Changes to a nanobody against a phospholipase D-like domain-containing protein

The target is a phospholipase D-like domain-containing protein from Brevundimonas.

Target sequence: MTAQLDLAREEVLVMAFLFSNGRMVNALNRAAARGVRVRMVVSDMREGHPRVRAVQQRGVEVMTRDNLTQHSKYLVIDRRLVITGSQNFTFASQSNSENTLVIDDPRTVAAYVRNWERRAAGSRPARDRPMEQPQDAES

Starting nanobody, numbered sequentially along the chain: QVQLQESGGGLVQAGGSLRLSCAVSGITASTYTMYWYRQAPGKQRELVAIIFRDGRTYYADSAKGRFTISRDNTKNTVYLQMDNLKPEDTAVYYCNAFNRGGDYWGQGTQVTVSS

In silico complex, binder last:
């Protein structure tokens, strides 16, 4: 997965629920540092998460919206390659490796781009500071 | 022996201007992505501006329209021109050089904006 990010030249679109390890953070930061435009949609529950802040601090454009309930996980690299697999960004099962799909079919890639764009539309920039104590939390 | 040395900070009244400099030695600044960060007392460090190896720039929302990052390759120096300064710009400003091969920081320069 990270090898493909190191080959990105123009753009990376990220749909992520949660990053589970630092290798993804480092690869996204390397891409951003090369000048690749990295844009990410995350759940508003992850606003202020240390891994989200780590990529924001290197210029990754992170967006969110209230009550984002769909939990798709994928990357689109240079609008030509999709990397997807529901477990690639989260805890793997106790006994099994995650499955990763690499898709270069143009129609399928275009569908993932449209999905990303729909979720990004109506999103706002994610705040780049730690979340304060919840004002609305039930206690 | 990589060294990033910030300078140009100081006390300035609101509405004023300062130009920060980051003199770079031990590496060639144009082969790194160069960043300015700032940290106010009691707050986390935040991104201010980026200049990429190819000369493109990025600004945090708090800096857009007021701050300009630039690089002079003949002096191996990166600048942050800060205009229309506000009290909330008061912070220590840090220069950072980053690429696959290294992550280097300066010691910072204090900027204080009085009302």
């Amino acid at each position: 997965m990270t090898a493909q990010l190191d080959l990105a030249r123009e753009e990376v679109l990220v749909m992520a629920f949660l990053f589970s390890n630092g290798r993804m953070v480092n690869a996204l930061n390397r891409a951003a540092a090369r000048g690749v435009r990295v844009r990410m949609v995350v759940s508003d529950m992850r606003e202020g998460h240390p891994r989200v802040r780590a990529v924001q601090q290197r210029g990754v454009e992170v967006m969110t919206r209230d009550n984002l309930t769909q939990h798709s996980k994928y990357l689109v690299i240079d609008r030509r390659l999709v990397i997807t697999g529901s477990q690639n960004f989260t805890f793997a099962s106790q006994s099994n490796s995650e499955n990763t799909l690499v898709i270069d079919d143009p129609r399928t890639v275009a569908a993932y781009v449209r999905n990303w764009e729909r979720r990004a539309a109506g999103s706002r920039p994610a705040r780049d500071r730690p979340m304060e104590q919840p004002q609305d939390a039930e206690s | 022996q990589v060294q990033l040395q910030e300078s140009g900070g100081g006390l300035v009244q609101a509405g004023g201007s300062l130009r920060l400099s980051c003199a770079v030695s031990g590496i060639t600044a144009s082969t790194y992505t160069m960043y300015w960060y700032r940290q106010a007392p009691g707050k986390q460090r935040e991104l201010v501006a980026i200049i990429f190896r190819d000369g493109r720039t990025y600004y945090a929302d708090s800096a857009k329209g007021r701050f300009t990052i630039s690089r002079d390759n003949t002096k191996n120096t990166v600048y942050l021109q800060m205009d229309n300064l506000k009290p909330e710009d008061t912070a220590v400003y840090y220069c950072n050089a980053f690429n696959r091969g290294g992550d280097y920081w300066g010691q910072g320069t204090q900027v204080t904006v009085s009302s």

Every structure and effect described here is a prediction, and none rests on a binding measurement.

Mutant 1. Changing the binder's threonine 33 to phenylalanine, in CDR1, is predicted to impair binding severely. Thr33 rests against the target's helical Ala33 and hydrogen-bonds to its backbone. A phenyl ring cannot make that bond and probably needs too much room, and the model finds no reliable placement. The starting sequence remains the working design.

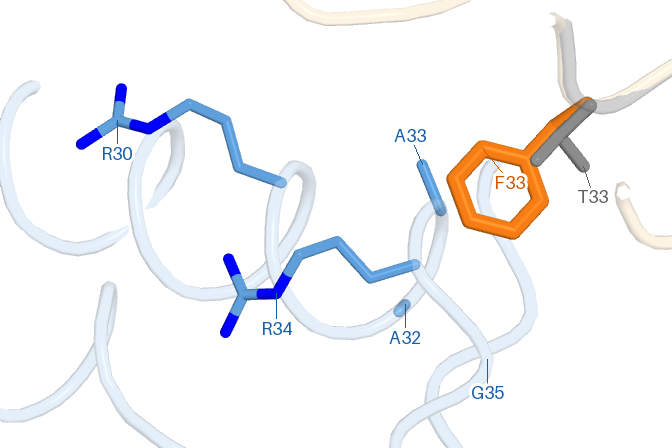
Thr33 to Phe overlaid on the earlier pose near target Ala33, with the old side chain gray, the new one orange and target residues blue. Only one of the repeated predictions is pictured each time, with dashes for its possible hydrogen bonds; only those that persist from model to model count as bonds in the text.

Mutant 2. Two CDR1 changes, threonine 33 to tryptophan and tyrosine 35 to glutamate, together make the modelled interaction much weaker. They replace the side chains lying against target Ala33 and Arg58, and no convincing complex forms. The blame cannot be divided here, and both are dropped.

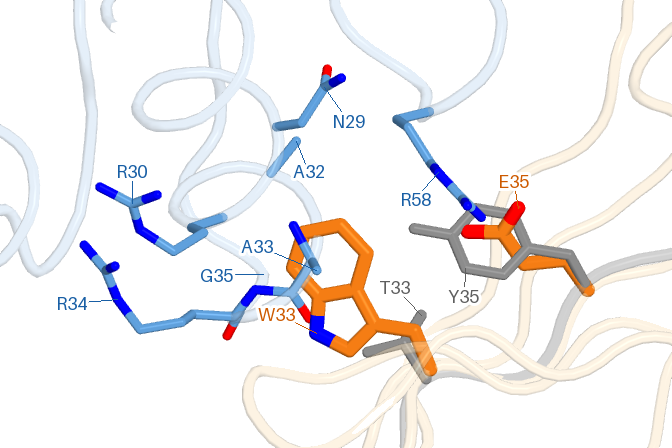
Thr33 to Trp and Tyr35 to Glu overlaid on the earlier pose, near target Ala33 and Arg58.

Mutant 3. With asparagine 96 changed to tyrosine in CDR3, the binder is far less likely to bind, by the model. Asn96 hydrogen-bonds to target Arg58, whereas the mutant has no dependable pose. Binder Tyr35, Tyr37, Phe98 and Asp103 also surround that arginine, so another ring may not fit. Asn96 stays.

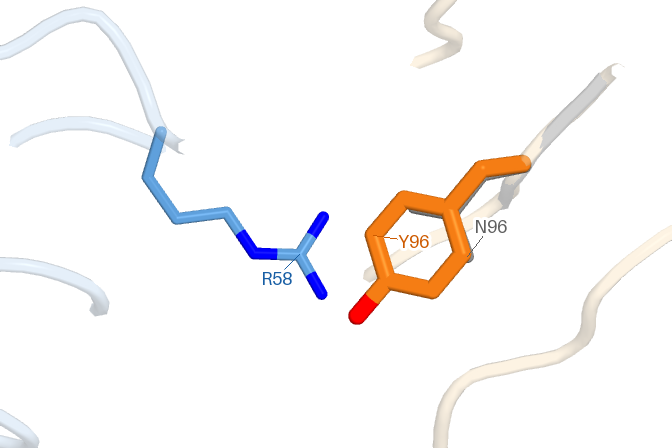
Asn96 to Tyr overlaid on the earlier pose, beside target Arg58.

Mutant 4. For tyrosine 35 to aspartate, the predicted effect is strongly negative. The tyrosine lies against target Arg58, and without it the binder's position becomes uncertain. An acid might seem a natural partner for arginine, but short aspartate probably cannot replace the ring's broad contact. The change is discarded.

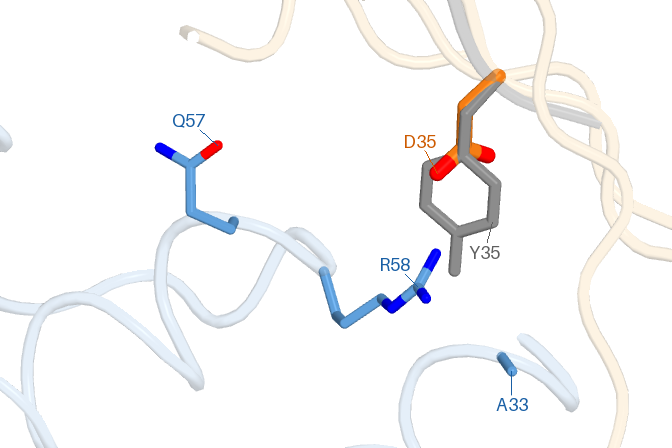
Tyr35 to Asp overlaid on the earlier pose, with target Ala33, Gln57 and Arg58.

Mutant 5. Changing arginine 100 to asparagine in CDR3 is predicted to improve binding. Arg100 forms a salt bridge with target Asp6 but also presses against the like-charged target Arg30. Neutral Asn100 gives up the bridge and only grazes Arg30, so relief from repulsion may outweigh the loss in this setting. This becomes the working design.

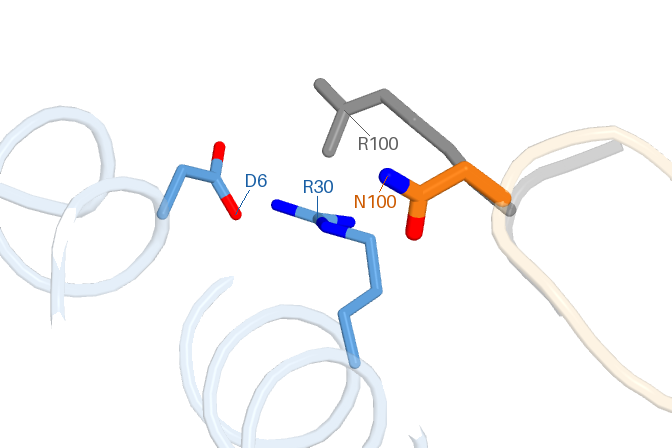
Arg100 to Asn, with target Asp6 and Arg30.

Mutant 6. The modelled interaction gets stronger when aspartate 54 is changed to asparagine in CDR2. Neither side chain touches the target consistently, and binder Arg56 stops packing against target Gly35. The change removes a negative charge while keeping the shape, but the contacts do not explain the gain. Asn54 joins Asn100 in the working design.

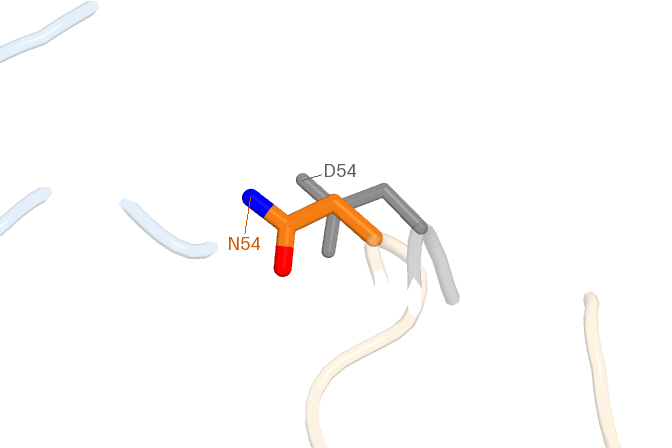
Asp54 to Asn, with no target residue near enough to show.

Mutant 7. A binder with phenylalanine 98 changed to aspartate, in CDR3, is predicted to bind far more weakly. Phe98 lies against target Asn29, Ala33 and Arg58, spanning neighboring helices. The mutant docks differently, with Asp98 forming salt bridges to target Arg46 and Lys73. These apparently cannot make up for losing the original fit, and Phe98 is retained.

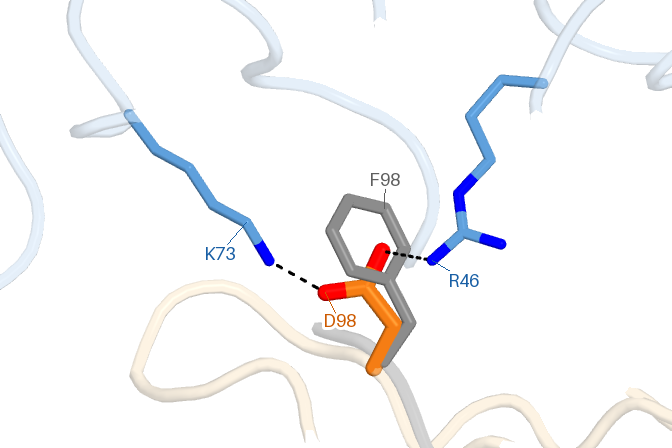
Phe98 to Asp near target Arg46 and Lys73, with the earlier binder overlaid on the new pose.

Mutant 8. Tyrosine 35 to glutamate, now on its own, is predicted to impair binding greatly. The ring's contact with target Arg58 is gone, and the model cannot settle on a complex. Glutamate reaches farther than aspartate yet also fares badly, suggesting that this position needs more than an opposite charge. The working design is unchanged.

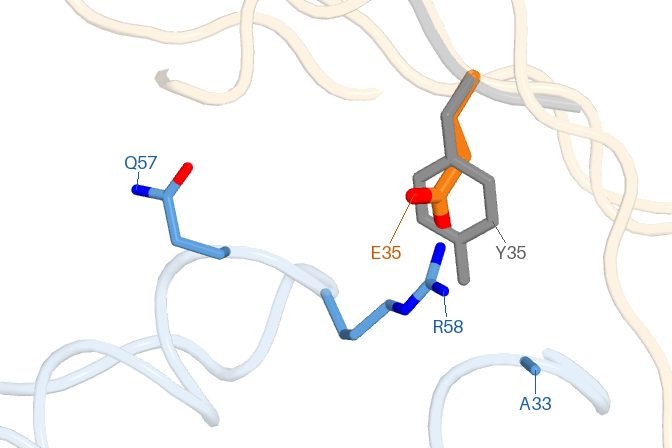
Tyr35 to Glu overlaid on the earlier pose, with target Ala33, Gln57 and Arg58.

Mutant 9. Threonine 33 to alanine, combined with asparagine 100 to arginine, is predicted to bind more tightly. Binder Ala33 still touches target Ala33 but loses the threonine's hydrogen bond. Binder Arg53 now packs against that same target residue and makes a backbone-to-backbone hydrogen bond with it, while binder Glu46 is no longer close to the like-charged target Asp128. Arg100 regains both its salt bridge to target Asp6 and its contact with target Arg30.

A smaller residue 33 may let CDR2 approach more closely, but neither change is tested alone in this background, so neither can take the credit. The working design now carries Ala33 and Asn54, with Arg100 restored.

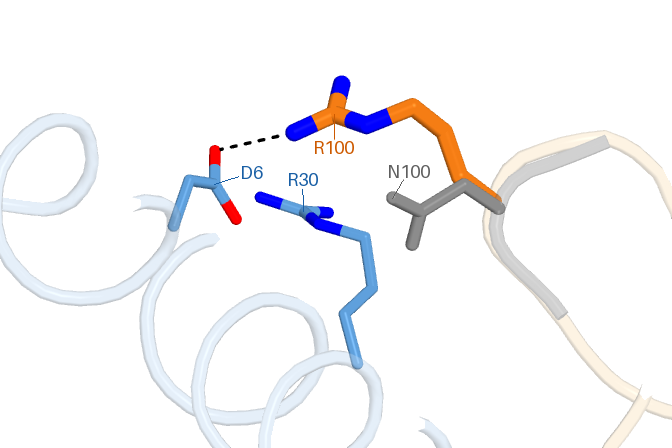
Asn100 to Arg, with target Asp6 and Arg30.

Mutant 10. Changing tyrosine 35 to phenylalanine makes the binder less likely to bind, by the model. Either ring packs against target Arg58, and the setback is milder than with the acids. This suggests that the ring does much of the work and the hydroxyl adds something, although no lost hydrogen bond is evident. Tyr35 is kept.

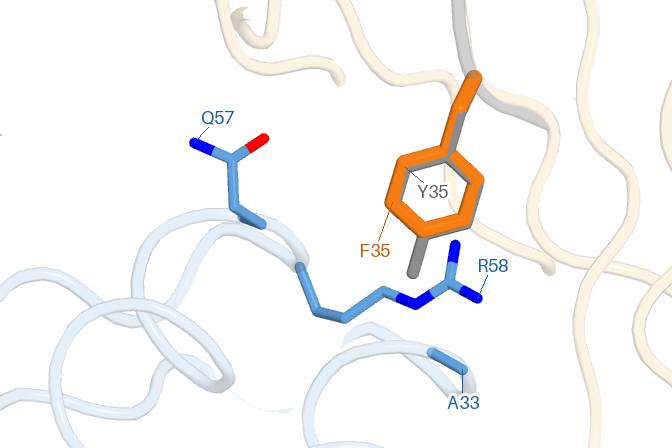
Tyr35 to Phe, with target Ala33, Gln57 and Arg58.

Mutant 11. Asparagine 54 to methionine and phenylalanine 98 to glycine together have a large negative predicted effect. In the working design, Asn54 now touches target Gly35 and hydrogen-bonds to its backbone, while Phe98 covers target Asn29, Ala33 and Arg58. Methionine lacks the amide and glycine has no side chain, so either could account for the absence of a reliable pose. Neither is kept.

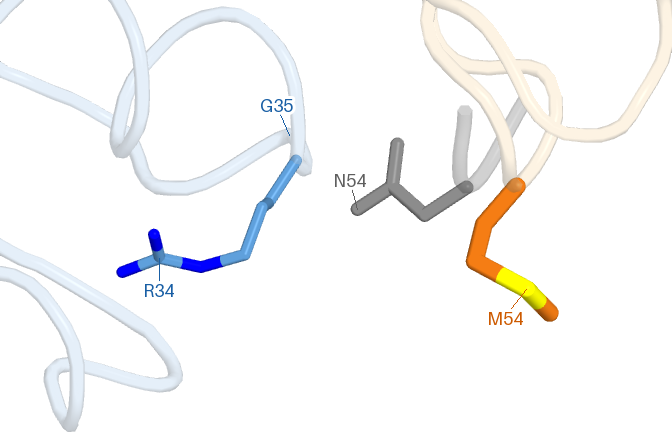
Asn54 to Met overlaid on the earlier pose, with target Arg34 and Gly35.

Mutant 12. Shortening isoleucine 50 to valine in CDR2 is predicted to tighten binding. Ile50 only brushes target Arg58 and Gly59, and Val50 makes no lasting contact. Binder Tyr35, however, gains a hydrogen bond to the backbone of target Arg58, perhaps because it has more room. Like charges also draw together, binder Glu46 with target Asp128 and binder Arg56 with target Arg37, without cancelling the gain. Val50 enters the working design.

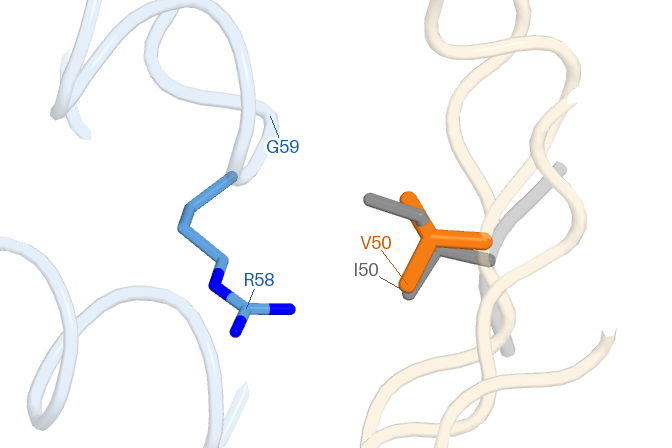
Ile50 to Val, with target Arg58 and Gly59.

Mutant 13. When aspartate 103 is changed to asparagine in CDR3, the modelled interaction gets much weaker. Asp103 forms a salt bridge with target Arg58, and the neutral amide yields no trustworthy complex. Since the side chains are nearly the same size, the charge is probably what matters. Asp103 remains.

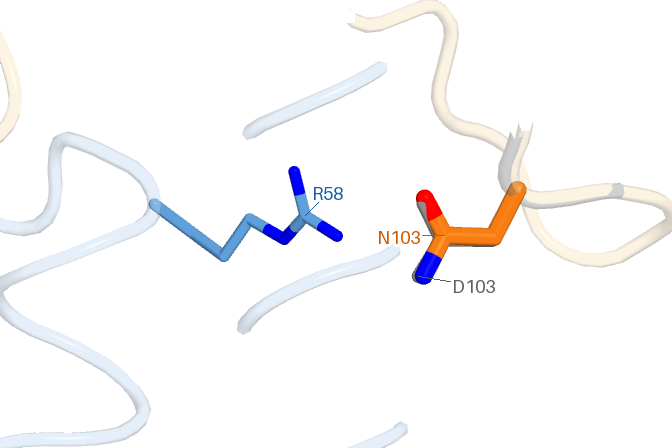
Asp103 to Asn overlaid on the earlier pose, beside target Arg58.

Mutant 14. Alanine 33 to valine is predicted to impair binding sharply. The alanine sits against target Ala33, but the mutant shifts to another pose, where Val33 touches target Glu132. Branching may crowd the original site, although similarly shaped threonine occupied it in earlier designs, helped perhaps by its hydrogen bond. The change is set aside.

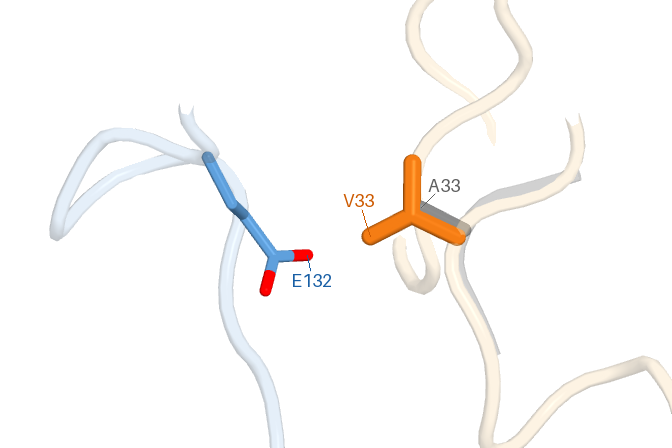
Ala33 to Val near target Glu132, with the earlier binder overlaid on the new pose.

Mutant 15. With glycine 101 changed to aspartate in CDR3, the binder is predicted to bind much more weakly. Gly101 has no regular contact with the target, so lost contacts do not explain why the mutant cannot be placed with confidence. The loop may need backbone angles that glycine adopts more easily. Gly101 is retained.

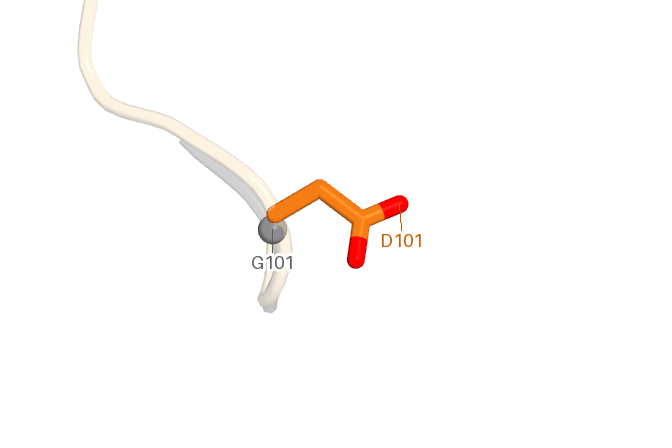
Gly101 to Asp overlaid on the earlier pose, with no target residue in range.

Mutant 16. The predicted effect of alanine 33 to asparagine is heavily negative. The close contact with target Ala33 gives way to an unresolved pose. Asparagine can form hydrogen bonds, as threonine did, but its longer side chain probably fits poorly against the helix. Alanine stays.

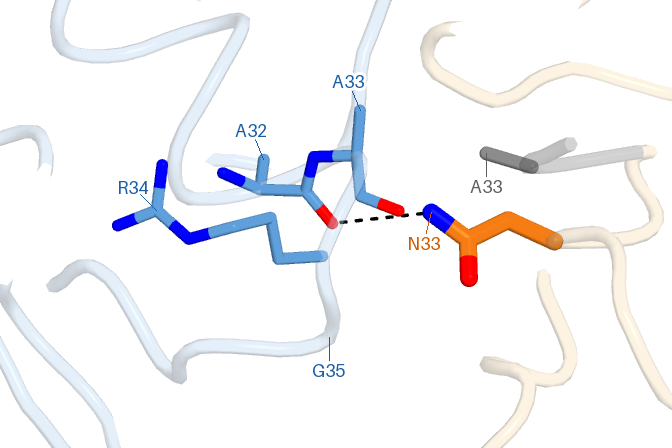
Ala33 to Asn, with target Ala32, Ala33, Arg34 and Gly35.

Mutant 17. Changing tyrosine 58 to arginine in CDR2 leaves the binder much less likely to bind, by the model. Tyr58 lies against target Gly59 and Glu61, and the mutant finds no credible placement. Arginine could in principle pair with Glu61, but it sacrifices the flat ring and may be repelled by target Arg37. The change is dropped.

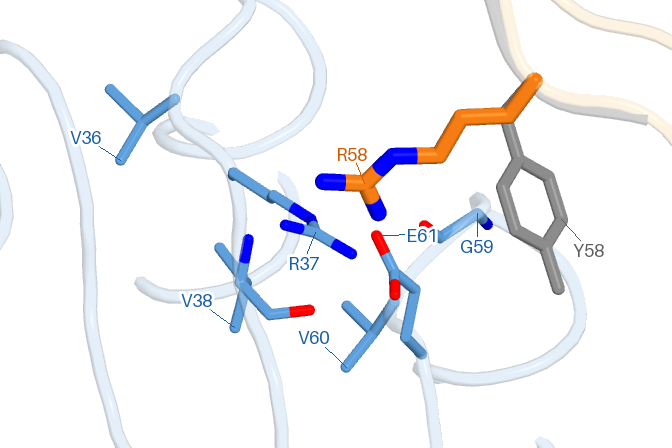
Tyr58 to Arg overlaid on the earlier pose, with target Arg37, Gly59 and Glu61.

The best design overall is mutant 12, which differs from the start by threonine 33 to alanine, isoleucine 50 to valine and aspartate 54 to asparagine. It is predicted to bind far more tightly than the starting nanobody, and its interface is modelled with confidence.

Final sequence: QVQLQESGGGLVQAGGSLRLSCAVSGITASTYAMYWYRQAPGKQRELVAVIFRNGRTYYADSAKGRFTISRDNTKNTVYLQMDNLKPEDTAVYYCNAFNRGGDYWGQGTQVTVSS

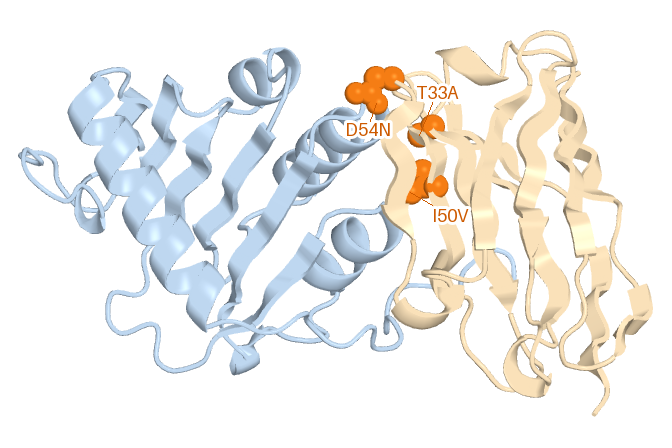
The final complex, with the target pale blue, the binder pale orange and side chains that differ from the start as orange spheres.

The predictions favor a binder that encloses target Arg58. On the binder, this calls for a negative charge at 103, a compact hydrogen-bonding side chain at 96, and rings at 35 and 98, with tyrosine preferred at 35. Framework Tyr37 adds hydrogen bonds to target Gln57 and Arg58, though it was never varied. The smaller valine is favored over isoleucine at binder position 50.

Around target Ala33 and Gly35, the predictions favor a close fit, with a small residue at binder position 33, asparagine at 54, and CDR2 hydrogen bonds to the target's backbone. Binder Tyr58 covers target Gly59 and Glu61, and glycine is preferred to aspartate at binder position 101. Position 100 is unsettled: asparagine beats arginine in the starting background, and the final design's Arg100 lies near target Arg30 and Arg34 without its salt bridge to Asp6.

The changes to avoid, by these predictions, are valine, asparagine or a ring at binder position 33, tyrosine at 96, loss of the charge at 103, and trading the rings at 35, 58 or 98 for charged side chains, even where an opposite charge lies nearby on the target.